The target is a DUF2795 domain-containing protein from Pseudonocardiaceae, possibly just one domain of it: MRELPVPLMGDRTSAGGRAGYYRAMTVNPIQVQKFLSGVDYPATKDDIVDTAQAQGADDDLLEVLRNLPMDQFDSPNDVSEAIGKLNDQ

We start from this 67-residue minibinder: PKLSVEELERIYEENKDSKDAFGEALAKRAGAKSKKEIMNYSLVANFYMIFGPEMGIQYLQEVQASQ

The site combines two helical stretches of the target, Pro29 to Lys34 and Pro76 to Asn87, with loop residues Asn28 and Ser37 to Tyr41. The binder faces it with helix 3, which carries Met39 through Phe51, and helix 4, which carries Met55 through Tyr59. Nothing here is measured in a lab: every structure is a prediction, and every effect is judged from the modelled interface.

## Round 1: Position 51

We begin with F51N, and the predicted effect is negative. The binder's Phe51, on helix 3, rests against the target's Pro29, Ser80, Ile83 and Gly84, whereas Asn only grazes Pro29. A small polar amide probably cannot cover this largely nonpolar patch. Contacts gained elsewhere do not compensate, and the start remains the running best.

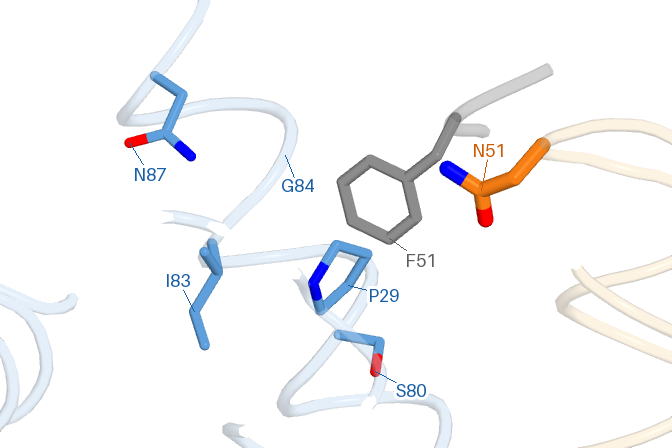
F51N near target Pro29, Ser80, Ile83 and Gly84, with the old side chain gray, the new one orange and target residues blue. In every panel, a dashed line is a polar contact in that particular model; the text follows the consensus of the predictions, so the two can differ.

## Round 2: Positions 47 and 51

F47L/F51T is expected to be a weaker binder. Phe47, one turn from Phe51, lies against the target's Pro29, Ile30, Gln33 and Ser80. Replacing both rings plausibly removes too much packing surface, but the variant has no reliable pose to inspect. We drop it.

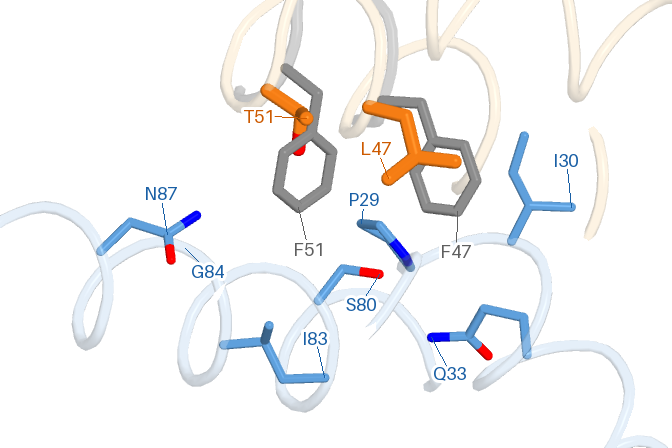
F47L/F51T with target Pro29, Ile30, Gln33, Ser80 and Ile83.

## Round 3: Positions 47 and 51

For F47I/F51L, the predicted effect is negative. Ile47 just brushes the target's Ser80, and Leu51 keeps only Pro29. Both are hydrophobic, so shape and reach seem to matter too. Neither swap is kept.

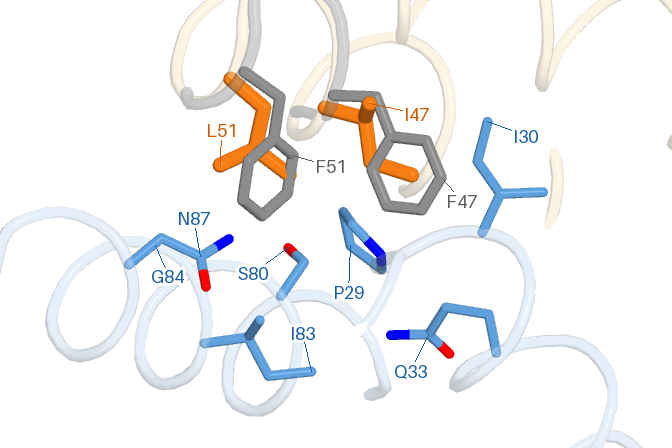
F47I/F51L beside target Pro29, Ile30, Gln33, Ser80 and Ile83.

## Round 4: Positions 47 and 58

F47Q/Q58W is expected to be a much weaker binder. It makes position 47 polar and puts a bulky ring on helix 4, where Gln58 touched the target's Ile30. Without a dependable pose, we cannot say which matters more. Both are discarded.

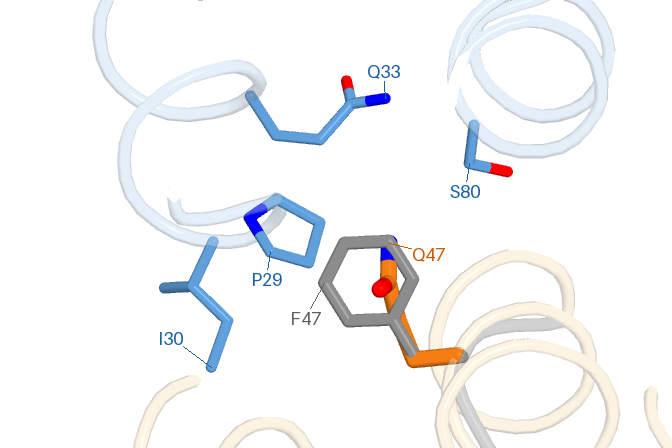
F47Q, laid onto the earlier design's pose, near target Pro29, Ile30, Gln33 and Ser80.

## Round 5: Positions 47 and 51

Next comes F47L/F51L, with a negative predicted effect. The binder's placement is uncertain, though two leucines may simply cover less around the target's Pro29 and Ser80 than two flat rings. The running best is still the start.

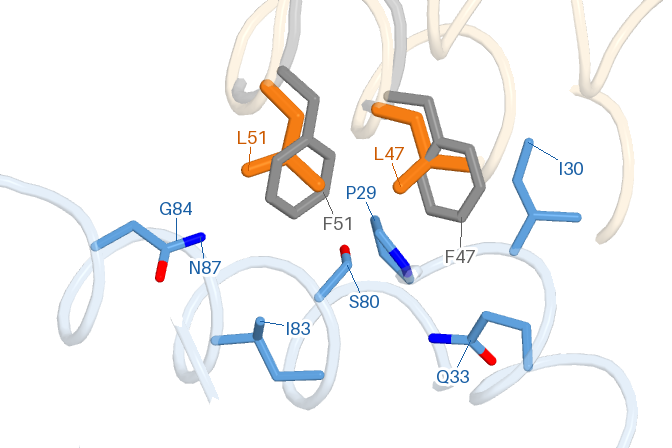
F47L/F51L with target Pro29, Ile30, Gln33, Ser80 and Ile83.

## Round 6: Position 16

With K16P, predicted binding is essentially unchanged. This binder loop position makes no lasting target contact as either Lys or Pro, which fits the neutral result. We keep Lys16.

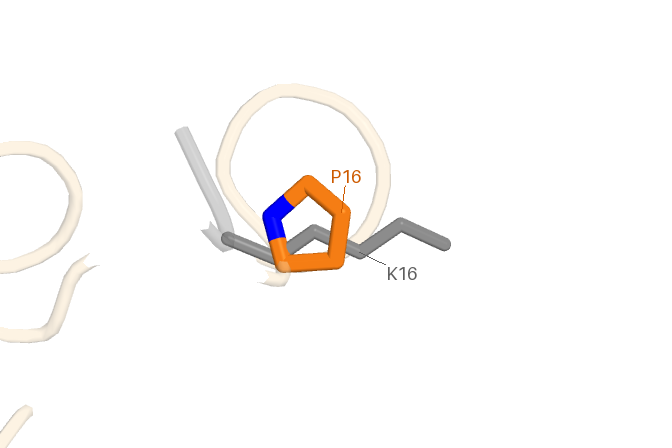
K16P, with no target residue close enough to draw.

## Round 7: Positions 36 and 47

K36R/F47I is expected to be a stronger binder, and becomes the running best. The contacts do not explain why: position 36, on helix 3, has no steady partner before or after, and Ile47 retains only the target's Pro29. We cannot credit either swap alone. Unlike in round 3, however, Ile47 now has Phe51 beside it, so this ring appears dispensable when the other stays.

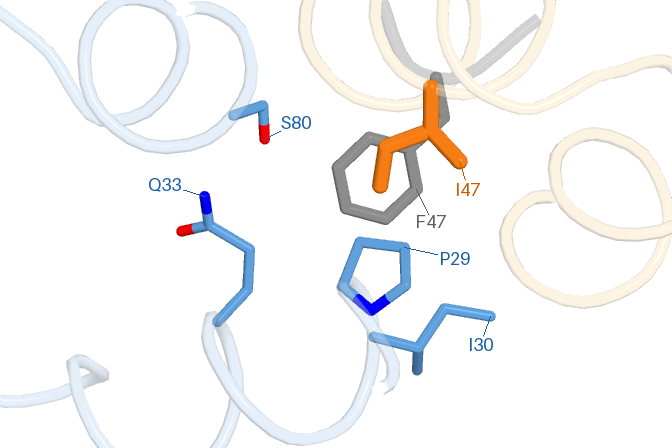
F47I near target Pro29, Ile30, Gln33 and Ser80.

## Round 8: Positions 58 and 62

The predicted effect of Q58N/E62P is negative. On helix 4, the shorter Asn58 hardly reaches the target's Ile30, and Pro62 loses the salt bridge that Glu62 made with the target's Lys34. Proline may also disturb the helix. We keep neither.

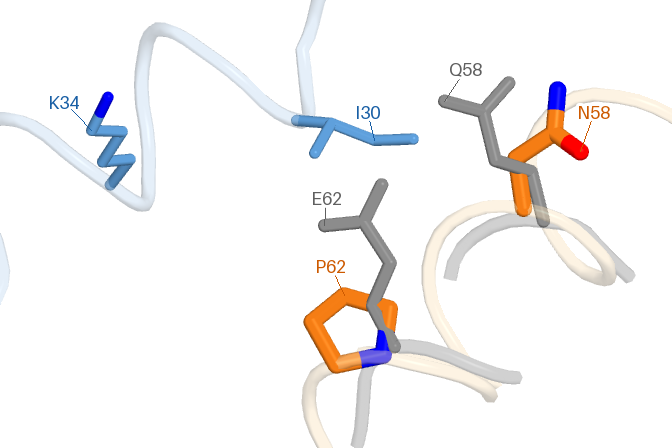
Q58N/E62P beside target Ile30 and Lys34.

## Round 9: Position 43

L43A is expected to be a much stronger binder, and takes over as the running best. Leu43, on helix 3, pressed against the target's Gln33, Pro76 and Asn77; Ala only skims the last two. Meanwhile, the binder's Glu62 gains packing against Lys34. Why would a smaller residue help? Perhaps leucine crowds this rather polar spot, while alanine, a good helix former, lets the surfaces settle together.

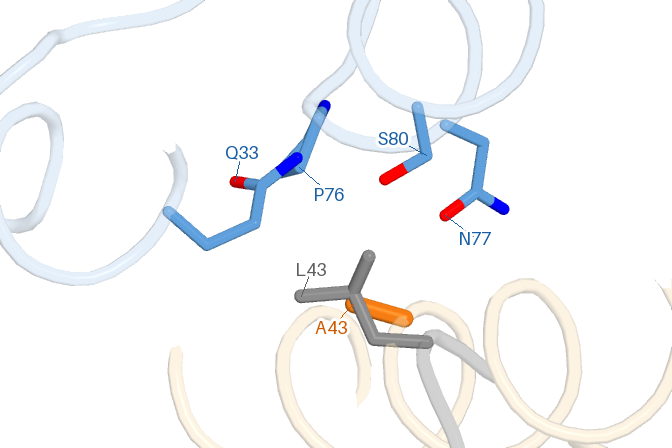
L43A with target Gln33, Pro76, Asn77 and Ser80.

## Round 10: Positions 39 and 42

For M39F/S42D, the predicted effect is strongly negative. In the running best, Met39 lies against the target's Tyr41 and Pro76, and Ser42 hydrogen-bonds to its Asn77. A rigid ring or a charge replacing the hydroxyl could upset this part of helix 3, but no trustworthy pose emerges. Both swaps go.

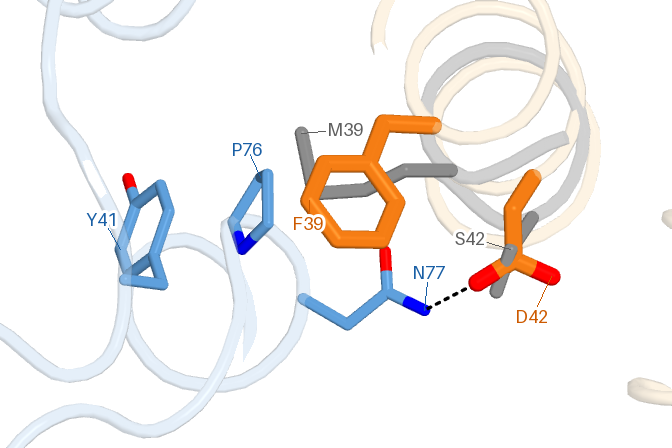
M39F/S42D near target Tyr41, Pro76 and Asn77.

## Round 11: Positions 39 and 51

M39P/F51Y is expected to bind far more weakly, and is set aside. Proline could distort helix 3 near the target's Pro76, while tyrosine brings a hydroxyl to the patch around Ile83. The pose is too uncertain to separate these possibilities.

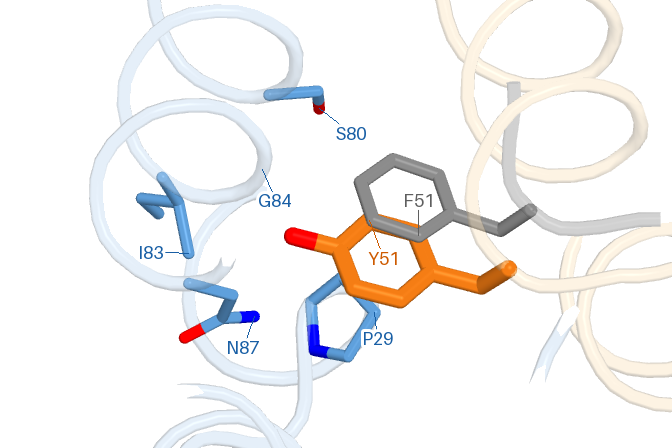
F51Y beside target Pro29, Ser80, Ile83 and Gly84.

## Round 12: Positions 51 and 59

F51G/Y59L has a large negative predicted effect. Gly removes the side chain at 51 altogether, and Leu replaces the helix 4 ring that met the target's Ile30 and Gln33. Lost packing is a likely cause, though the variant cannot be placed with confidence. The running best stands.

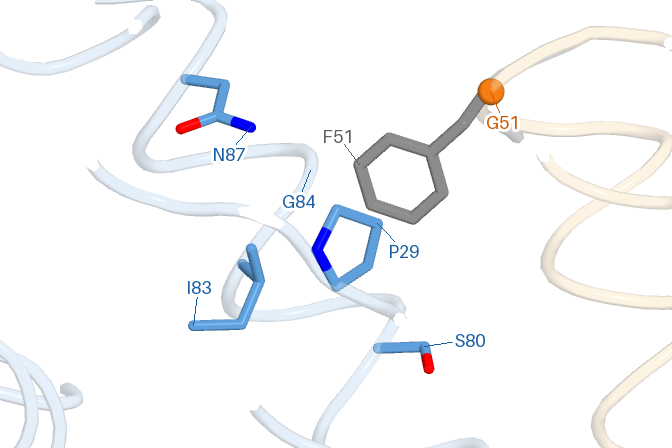
F51G, laid onto the earlier design's pose, near target Pro29, Ser80, Ile83 and Gly84.

## Round 13: Positions 39 and 58

With M39E/Q58E, the predicted effect is positive, and we have a new running best. Glu39 keeps the target's Pro76 but gives up Tyr41, and Glu58 still leans on Ile30. Nearby, the binder's Lys35 gains a hydrogen bond to the backbone of Tyr41, and its Arg36 a salt bridge with the target's Asp40. These links to the loop may explain the gain, which belongs to the two swaps jointly.

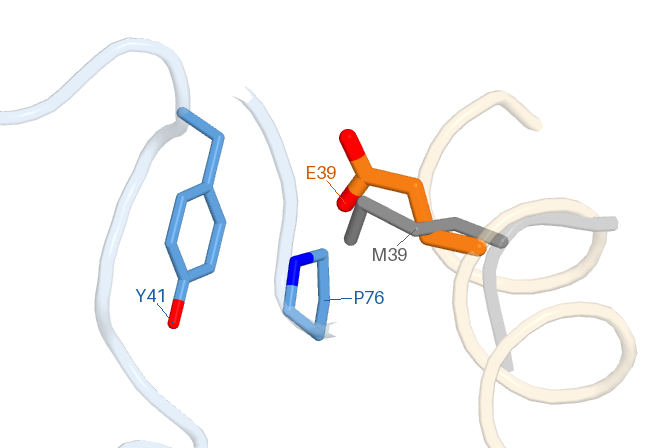
M39E with target Tyr41 and Pro76.

## Round 14: Positions 43 and 51

A43R/F51Y is expected to be a far weaker binder. Arg43 reaches the target's Gln33 and Pro76. Tyr51 hydrogen-bonds to the backbone of Ser80 and Gly84, but no longer packs against Ser80 or Ile83. The binder's Lys35 and Arg36 also lose their bonds to the target loop. Added bulk may shift helix 3, and we discard both swaps.

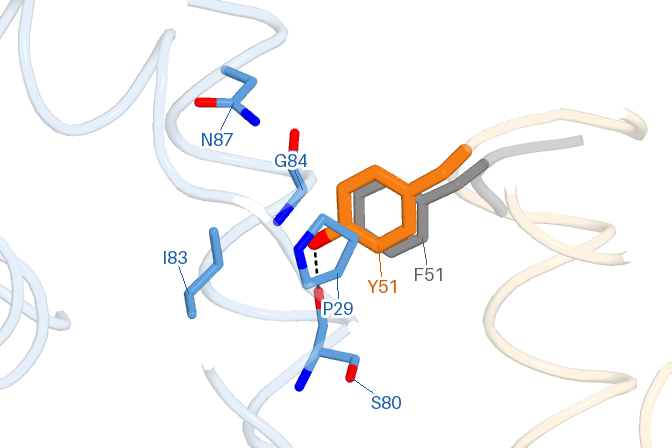
F51Y near target Pro29, Ser80, Ile83 and Gly84.

## Round 15: Positions 47 and 51

For I47L/F51Y, the predicted effect is sharply negative. Position 47 moves from the target's Pro29 to Ile30, and the binder's Glu39 loses Pro76. Tyr51 again trades packing for backbone hydrogen bonds. That looks like a poor exchange, although Tyr51 has not been tried alone. Neither swap is carried forward.

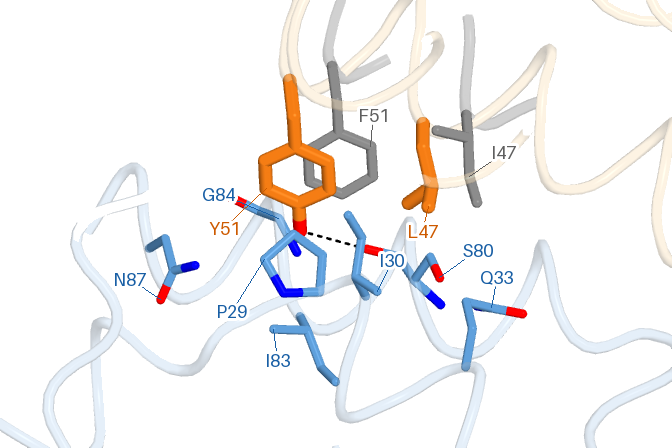
I47L/F51Y with target Pro29, Ile30, Ser80, Ile83 and Gly84.

## Round 16: Position 36

R36Y has a roughly neutral predicted effect. Arg36 bonded to the backbone of the target's Ser37 and paired with Asp40. Tyr36 hydrogen-bonds to Ser37, while the binder's Lys35 takes over the Asp40 salt bridge and its Ala43 backbone bonds to Asn77. These replacements may balance the loss. Arg36 stays.

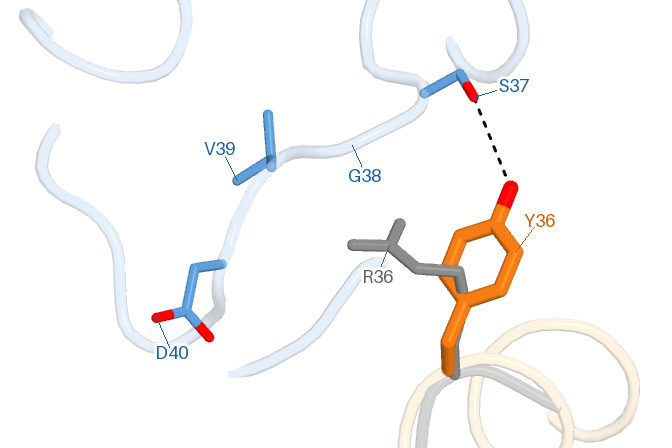
R36Y beside target Ser37, Gly38, Val39 and Asp40.

## What this target wants

The overall best comes from round 13 and carries K36R/M39E/L43A/F47I/Q58E. It is expected to be a much stronger binder than the start, with a confidently modelled interface: PKLSVEELERIYEENKDSKDAFGEALAKRAGAKSKREIENYSAVANIYMIFGPEMGIEYLQEVQASQ

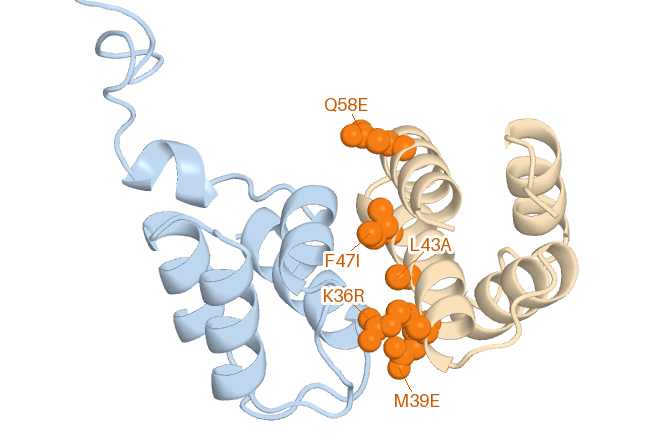
The final complex, with the target pale blue, the binder pale orange and side chains that differ from the start as orange spheres.

The predictions favor Phe at binder position 51, covering the target's Pro29, Ser80, Ile83 and Gly84. Every variant replacing it fares worse, though only Asn is tested alone. They also favor a small residue at 43, where Ala gives the clearest single gain, while Ile suffices at 47 alongside Phe51. On helix 4, Met55, Glu58 and Tyr59 gather around the target's Ile30.

Around this core, the favored design uses polar partners: binder Ser42 and Asn46 for the target's Asn77 and Glu81, binder Glu62 for its Lys34, and binder Lys35 and Arg36 for its loop, although Tyr serves about equally at 36. Glu suits 39 and 58, at least as a pair.

The predictions argue against giving up Phe51 and against bulk at 43. More tentatively, since those swaps come with others, they discourage proline in the contacting helices and new large rings at 39 or 58.